Engineering a nanobody against a Crp/Fnr family transcriptional regulator

The target is a Crp/Fnr family transcriptional regulator, and the binder is a nanobody, numbered sequentially along its chain. Every structure and every binding outcome below is a computational inference, not an observation.

Target sequence: MEKATCFPSHEMNNTHVFSEQSLKILDSVMSVTSYKKGANIFWEGDSADKLFFIVQGHVKLFKSAYDGRDLVLHYFMDGDLFGSISSLGSAEHAFTATAVSDCSIGVIAEKDLEPLLISNSSLSFEFMKWNGMMGQFTQIKLRDLIFYGKTGALASTLLRMIHGFSRTEPDGIHFTISLTNTDLAQLIGSTRETVNRMLQAWKKDGAIDYYHGSIVIKDLDYIKAICHCEDKCPLPICRL
Starting nanobody: EVQLVESGGGLVQAGGSLRLSCVASGITIERKAMAWYRQPPGNERDWVATIYTVLKSYADSVKGRFTVSRDNAKNTLYLQMNSLEPEDTATYYCWDNRRDIWGQGTLVTVSS

Co-folded model of the target and the binder:
């Protein structure tokens, strides 16, 4: 069997840095828990003493501003690891994590993980890579939100969705995830009305269209130009 | 083009066992979350099991009876179903979440 990736090597989950042997080690200390859509996995301010592996489902990591706007920092999917423990970072969660769909999540307590990190240098090194990659995600998100305005932030968000949640059809690039204008607004720290206005302008310019209510990208270069994308991001961090 | 093809369904008496297979082409299932769903007659599709690498998760209704597995060399997902009950009667599908691709399904009928 050839090395079969029938698509570019879009390894979109943040656990690609872990070997299969390391994932087996993590599985040995993992307890699988179900979360219903809308349930919080942890709140901002909670003790950061667990890591969470998404076996199935989607999770958003967000913070509400006192003016009522939400910012979604990360959107996690099956195969992603999230959370924090004092051995890898902060003692308290800075954001709230919420199930966006019904989820099956493997929970790893710090007390069970820390001995494995101490005794297994390969695992520890992979966690260093994971933590560094998560830092790079945050830096790129910050750049996108700051440099090119809300229009640029929306464009970069759509591009990152392409890498994780799309298929190309004769009529354009379709998304396999359904995000509302409210969802998109939260990803860029804006309002639903602002996102709607920007999308309507892009539709008028022929850059996007709609198919059964979902966005279809018609002119990818148009979108790239808005956020000044030169395809320079490493694939693992060019995601939601 | 990505295709998922299920097989192994059939008629079995309660208490029996079946093993379902899902052969993938056009994608590699290694390091992807792959799932089994089932659709009982006249009902919506229900999640059954998910596998990502070595990590497995099951619906409460099938825990202890069903086992999901895969063979990366054959690019094939499996569902081993033991201690089958009439309530397990359904069309079983495999699914690729990222591309939202379903197989054609394989019918399992469990008689009392």
């Amino acid at each position: 069997m050839e090395k079969a990736t029938c698509f570019p090597s879009h390894e979109m989950n943040n656990t690609h840095v872990f070997s299969e042997q390391s994932l087996k080690i993590l599985d040995s200390v993992m307890s699988v828990t179900s979360y219903k859509k809308g349930a919080n996995i942890f709140w901002e301010g909670d003790s950061a003493d667990k890591l969470f592996f998404i076996v199935q489902g989607h999770v958003k990591l967000f913070k509400s501003a006192y003016d009522g706007r939400d910012l979604v920092l990360h959107y996690f999917m099956d195969g992603d690891l999230f959370g924090s423990i004092s051995s890898l970072g902060s003692a308290e969660h800075a954001f709230t994590a919420t199930a966006v769909s019904d989820c099956s999540i493997g929970v790893i307590a710090e007390k069970d993980l820390e001995p494995l990190l101490i005794s297994n240098s390969s695992l520890s090194f992979e966690f260093m890579k994971w933590n560094g990659m998560m830092g790079q995600f945050t830096q790129i998100k910050l750049r996108d939100l700051i440099f090119y305005g809300k229009t640029g932030a929306l464009a970069s968000t759509l591009l990152r969705m392409i890498h994780g949640f799309s298929r190309t059809e004769p009529d354009g690039i379709h998304f396999t995830i359904s995000l509302t204008n409210t969802d998109l607004a939260q990803l860029i720290g804006s309002t639903r009305e602002t996102v709607n206005r920007m999308l309507q302008a892009w539709k008028k310019d022929g850059a996007i269209d709609y198919y059964h209510g979902s966005i279809v990208i018609k002119d990818l270069d148009y979108i790239k130009a808005i956020c000044h994308c030169e395809d320079k991001c490493p694939l693992p961090i060019c995601r939601l | 083009e990505v295709q998922l093809v299920e097989s192994g369904g059939g008629l079995v008496q309660a208490g029996g066992s079946l093993r379902l297979s899902c052969v993938a082409s056009g994608i590699t299932i290694e390091r992807k979350a792959m799932a089994w769903y089932r659709q009982p007659p006249g009902n919506e599709r229900d999640w059954v099991a998910t596998i990502y690498t070595v990590l497995k998760s099951y619906a409460d209704s099938v825990k202890g009876r069903f086992t999901v597995s895969r063979d990366n060399a054959k690019n094939t997902l499996y569902l081993q179903m033991n201690s089958l009950e009439p309530e397990d009667t359904a069309t079983y599908y495999c699914w690729d979440n990222r591309r939202d691709i379903w197989g054609q399904g394989t019918l399992v009928t469990v008689s009392s």

1. M34 sits in CDR1, the first of the nanobody's three binding loops, and has no steady contact with the target. What is the verdict on M34I: a help, a hindrance, or neither for predicted binding? A help. The mutant is predicted to bind better and becomes the current lead. I34 doesn't touch the target either. Elsewhere, R99 gains a backbone H-bond to the target's R167, while Y52 loses its contacts with N13 and T15. These shifts don't clearly explain the gain.

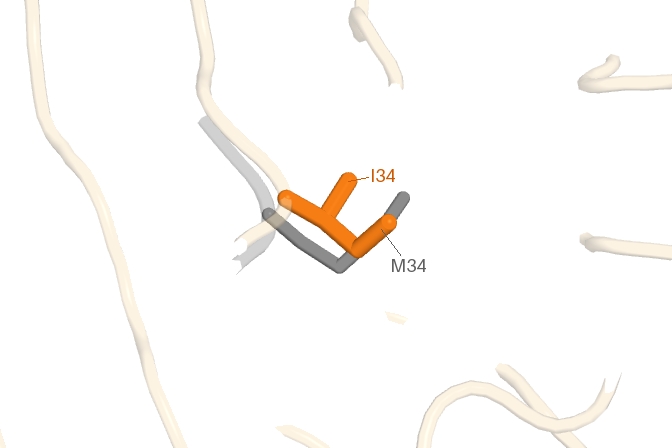
M34I in close-up, with the old side chain in gray and the new one in orange; the target is blue in these views, but none of its residues is close enough to be drawn here. These views use one predicted model apiece and draw its polar contacts as dashes; the text counts only contacts that most of the models share.

2. In CDR3, the binder's R98 packs against the target's M77, while D100 forms a salt bridge with R167 and touches T176. Which direction does the predicted affinity move with R98D and D100Y together? Downward, and by a lot, so the current lead stays. The model can't place either new side chain with confidence. With two mutations made at once and no reliable contacts to compare, the cause remains open.

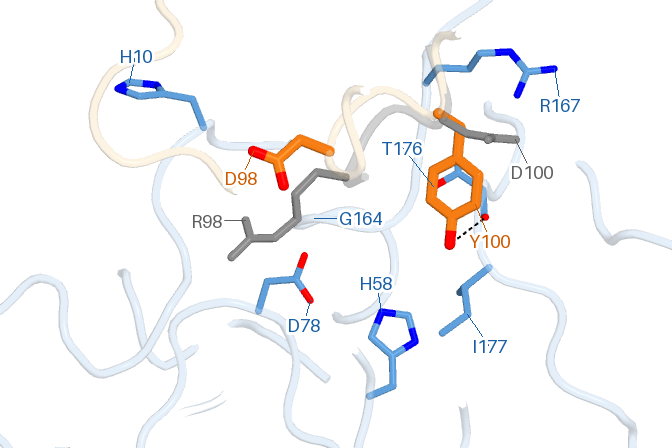
R98D and D100Y in close-up, with the target's H10, H58, D78, G164, R167, T176 and I177.

3. S57, in CDR2, makes an H-bond to the target's S104, and N97, in CDR3, makes H-bonds to H58 and D78. Does the pair S57Y and N97R reduce the binder's predicted affinity? No, it raises it, and both mutations join the current lead. Y57 now packs against M30, V32, F53 and V55 and makes an H-bond to D27, while R97 forms a salt bridge with D78. R31 loses its H-bonds to the backbone of T15 and F18. A likely reason for the gain is that an aromatic ring suits the greasy patch and a positive charge suits D78, though the pair doesn't show how much each contributes.

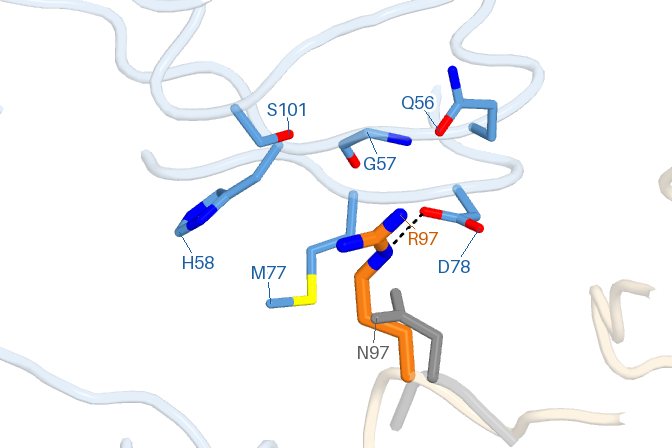
N97R in close-up, with the target's Q56, G57, H58, M77, D78 and S101.

4. Two neighboring CDR3 arginines come next. R98 packs on the target's E11 and M77 and forms a salt bridge with D80, though it also lies near the like-charged R239. R99 makes an H-bond to S9 and a backbone H-bond to R167. Would R98S with R99N be a help, a hindrance, or neither? A hindrance: predicted binding is far worse than the current lead's, which is kept. Neither new residue has a trustworthy position. Removing two positive charges at once may be the cost, but the mutant can't say which arginine matters more.

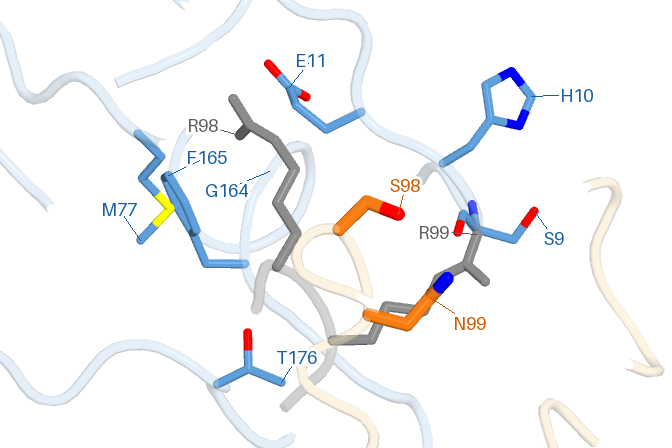
R98S and R99N laid onto the earlier design's pose, with the target's S9, H10, E11, M77, G164, F165 and T176.

5. A33, in CDR1, packs against the target's D78, and V54, in CDR2, lies against E20 and K24. Where does predicted affinity go with A33G and V54I? Sharply downward, and the current lead is unchanged. The model offers no dependable placement for either residue. Glycine has no side chain with which to cover D78, which may contribute, but V54I changes at the same time and could matter too.

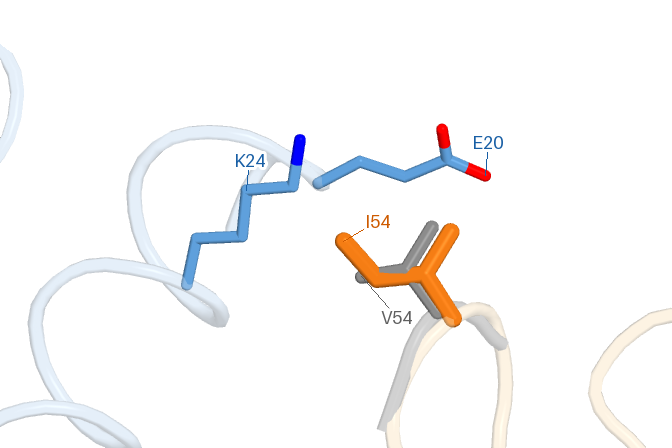
V54I in close-up, with the target's E20 and K24.

6. K32, in CDR1, only grazes the target's E11, whereas L55, in CDR2, packs against L23, D27 and F53. Does combining K32R with L55V reduce predicted affinity? Yes, by a large margin, so neither mutation is carried forward. The new contacts can't be read reliably. Valine is smaller than leucine and may fill the space beside L23 and F53 less well, but K32R hasn't been ruled out as a cause.

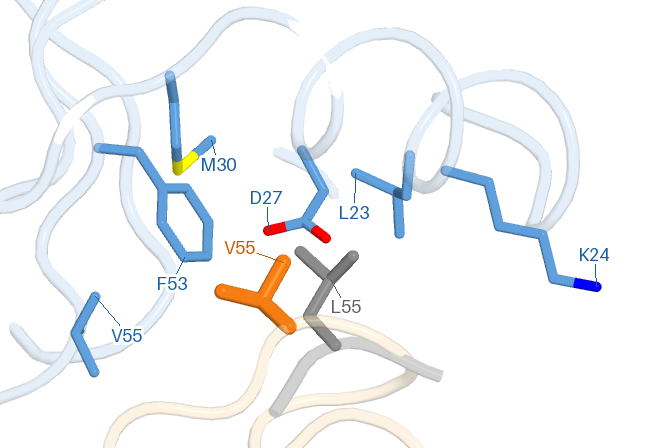
L55V in close-up, with the target's L23, K24, D27, M30, F53 and V55.

7. Y52, in CDR2, packs on the target's N13, F53 and G79 and makes an H-bond to T15. R99, in CDR3, still has its H-bond to S9 and its backbone H-bond to R167. How do Y52W and R99N fare together: help, hindrance, or neither? They are a hindrance, with predicted binding far below that of the current lead, which stands. Neither replacement settles into a clear pose. Tryptophan is bulkier than tyrosine and lacks its hydroxyl, a plausible problem here, but R99N is also present, as it was in an earlier mutant that fell just as heavily.

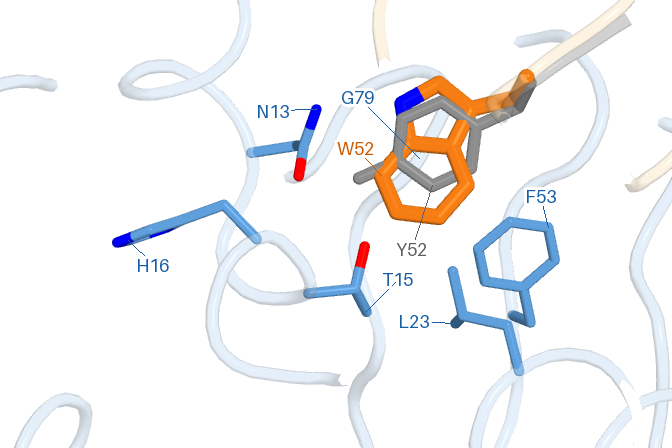
Y52W in close-up, with the target's N13, T15, H16, L23, F53 and G79.

8. Now Y57 and R97, both in the current lead, are replaced. Y57 covers the target's M30, V32, F53 and V55 and makes an H-bond to D27; R97 packs on G57 and M77 and forms a salt bridge with D78. Which way do Y57G and R97N push predicted affinity? A long way down, so Y57 and R97 stay. G57 just reaches V55 and S104, and N97 has H-bonds to H58 and D78 but no salt bridge. R31 regains its H-bonds to T15 and F18, which evidently isn't enough. Losing the ring and the charge together probably accounts for much of the drop.

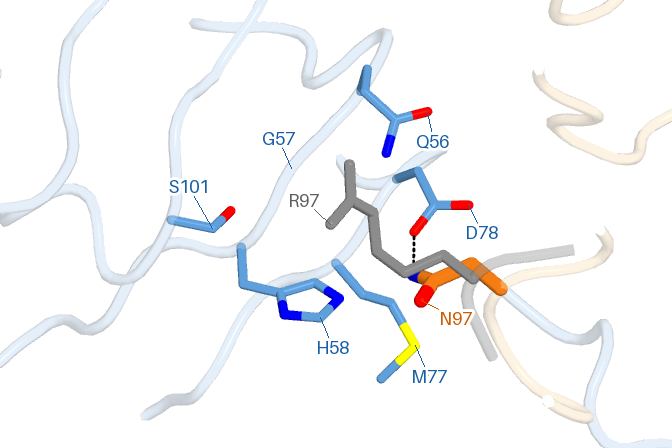
R97N in close-up, with the target's Q56, G57, H58, M77, D78 and S101.

9. T50, in CDR2, lightly touches the target's V55 and Q56. R98 packs on E11 and M77, with a salt bridge to D80. Do T50V and R98T reduce predicted affinity? Yes, greatly, and the current lead holds. No confident contacts emerge for either new residue. Valine is close to threonine in size but lacks its hydroxyl, while T98 is shorter than arginine and uncharged. The mutant doesn't separate these effects, so the reason stays unsettled.

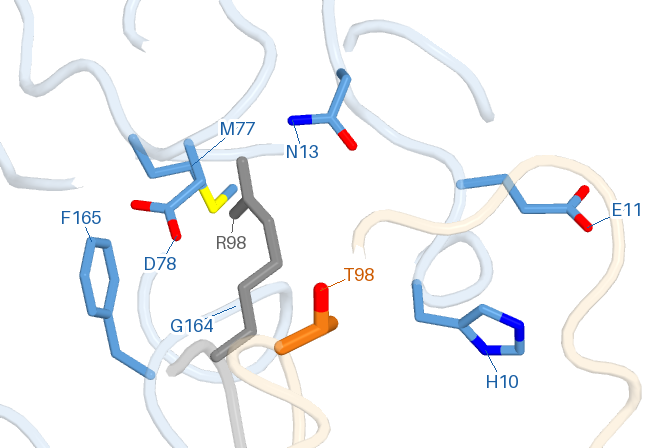
R98T in close-up, with the target's H10, E11, N13, M77, D78, G164 and F165.

10. D100, in CDR3, now touches only the target's T176. Is D100Y on its own a help, a hindrance, or neither? A help: predicted binding improves, and Y100 enters the current lead. The new side chain packs on F165, T176 and I177, and T50 gains an H-bond to the backbone of V55. R98 and R99 lose their backbone H-bonds to T176 and R167. The likely benefit is an aromatic ring covering more nonpolar surface than a small, charged aspartate can. Because this mutation is made alone, it gets the credit, at least in this background.

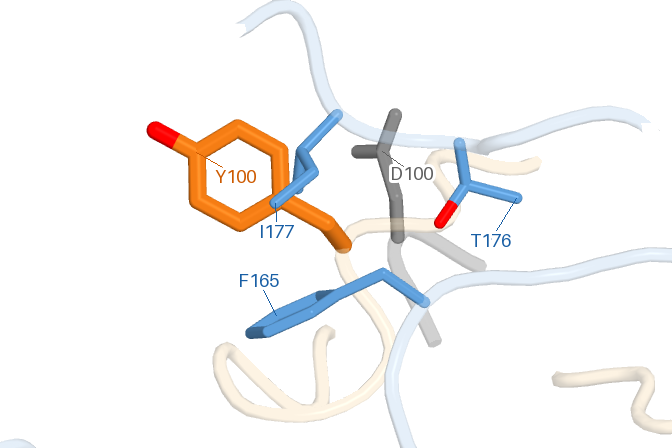
D100Y in close-up, with the target's F165, T176 and I177.

11. K32 now forms a salt bridge with the target's E11 and an H-bond to its backbone, while T50 packs on V55 and makes an H-bond to that residue's backbone. In which direction do K32R and T50N move predicted affinity? Steeply downward, so both original residues remain. R32 and N50 each keep the backbone H-bond, but the salt bridge and the packing on V55 disappear. W47 also loses contact with S104, and R97 loses an H-bond to Q56. These losses fit the direction, but hardly explain so large a fall.

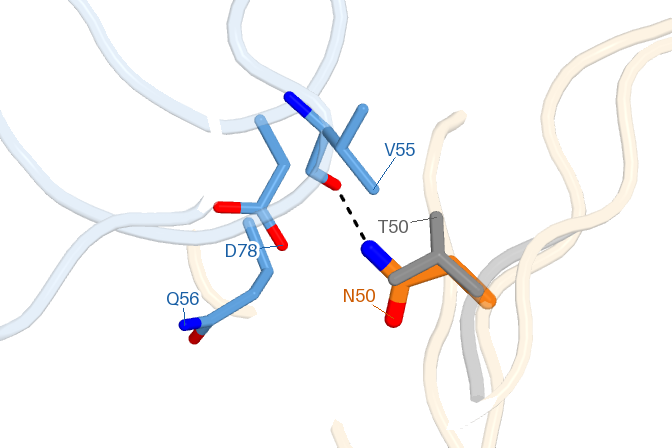
T50N in close-up, with the target's V55, Q56 and D78.

12. A33 packs on the target's D78. R98 packs on E11, M12, N13 and M77, forms a salt bridge with D80, and makes H-bonds to the backbone of H10 and D78. Does A33L with R98D reduce predicted affinity? No, it raises it, and both mutations are carried forward. L33 still packs on D78. D98 packs on H10, E11 and M12 and makes an H-bond to the backbone of M12, while R97 extends onto M12 and N13. Y37 and T50 lose contacts with Q56 and V55. Leucine's greater bulk may fill the space by D78 better, but the pair leaves the credit shared.

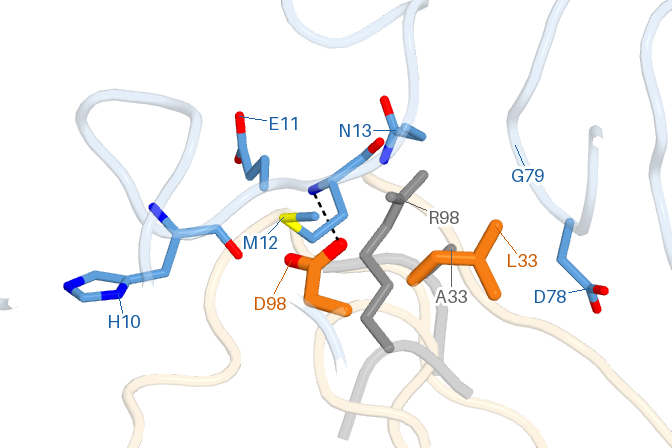
A33L and R98D, with the old binder laid onto the new pose and the target's H10, E11, M12, N13, D78 and G79.

13. R97 now packs on the target's M12, N13, M77 and D78 and forms a salt bridge with D80, while D98 rests on H10, E11 and M12 and makes an H-bond to the backbone of M12. What would R97Y and D98N be: a help, a hindrance, or neither? A hindrance, and a severe one by prediction; the current lead survives. Y97 packs only on D78, and N98 contacts only E11. Neutral tyrosine can't replace arginine's salt bridge, a likely part of the loss, though D98N may add to it.

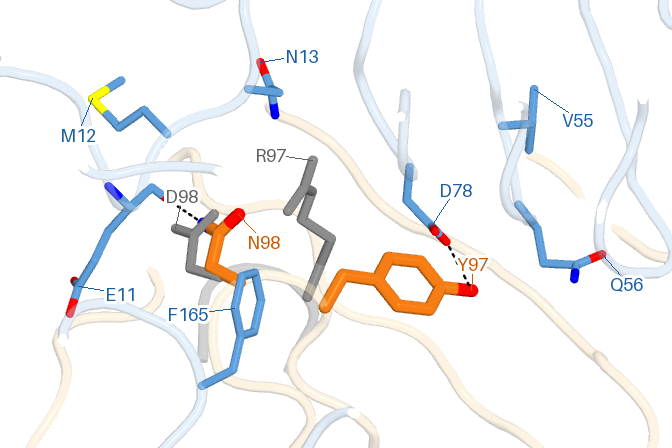
R97Y and D98N in close-up, with the target's E11, M12, N13, V55, Q56, D78 and F165.

14. L55 packs on the target's L23, K24 and D27, and I101, in CDR3, touches T176. Where do L55E and I101L take predicted affinity? Far down, leaving the current lead in place. Neither new side chain is placed with confidence. Glutamate puts a negative charge where leucine met greasy L23 and negative D27, a probable mismatch, but I101L can't be excluded as a contributor.

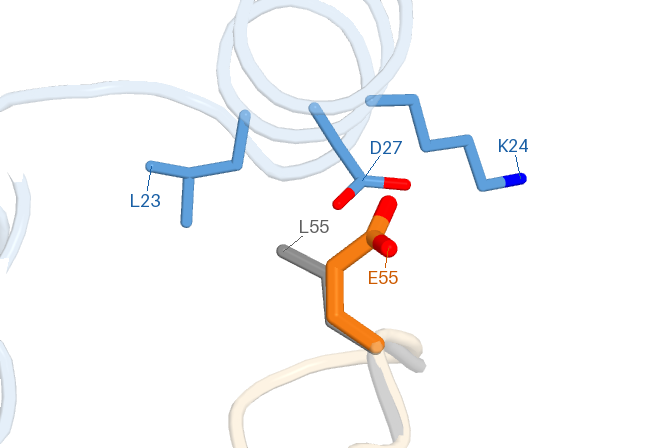
L55E laid onto the earlier design's pose, with the target's L23, K24 and D27.

15. D98 packs on the target's H10, E11 and M12, while Y100 covers M77, F165, T176 and I177 and makes an H-bond to H58. Do D98H and Y100F reduce predicted affinity? Yes, they make it plainly worse, and neither is kept. H98 packs on H10 and makes an H-bond to the backbone of E11. F100 keeps the greasy contacts but loses H58, as expected without tyrosine's hydroxyl. Either change could be responsible.

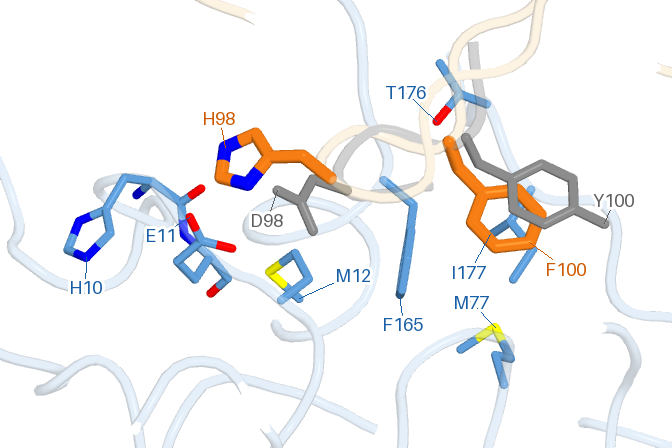
D98H and Y100F in close-up, with the target's H10, E11, M12, M77, F165, T176 and I177.

The best design overall is therefore the mutant with A33L and R98D added to M34I, S57Y, N97R and D100Y. It is predicted to bind far better than the starting nanobody, and its modelled interface is confident.

Final nanobody: EVQLVESGGGLVQAGGSLRLSCVASGITIERKLIAWYRQPPGNERDWVATIYTVLKYYADSVKGRFTVSRDNAKNTLYLQMNSLEPEDTATYYCWDRDRYIWGQGTLVTVSS

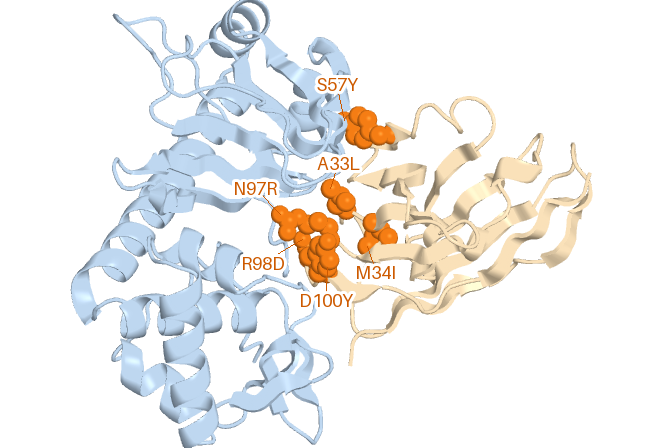
The whole final complex, with the target in pale blue, the binder in pale orange, and the side chains that differ from the start as orange spheres.

What does this target want from a binder? The predictions favor broad aromatic side chains over its greasy patches: Y100 against F165, T176 and I177, and Y57 against F53 and V55. D100Y has the clearest support, since it was tested alone. Keeping Y100's hydroxyl near H58 also looks sensible.

Position 97 favors a positive charge facing D78 and D80; both neutral replacements came with large predicted losses, though always alongside another mutation. Next to it, D98 works in the final design with L33. Serine and threonine at 98 came in failed pairs, and so did aspartate before the later changes, so that choice seems to depend on its surroundings.

In CDR2, the predictions favor a greasy leucine at 55 and give no support for shortening it or adding a negative charge. Y52, T50 and V54 are best left alone, as are K32 and R99, although their replacements were never tested singly. At 33, leucine is favored and glycine is not, again only from pairs. The safest course is to keep these contacts together and test further mutations one at a time.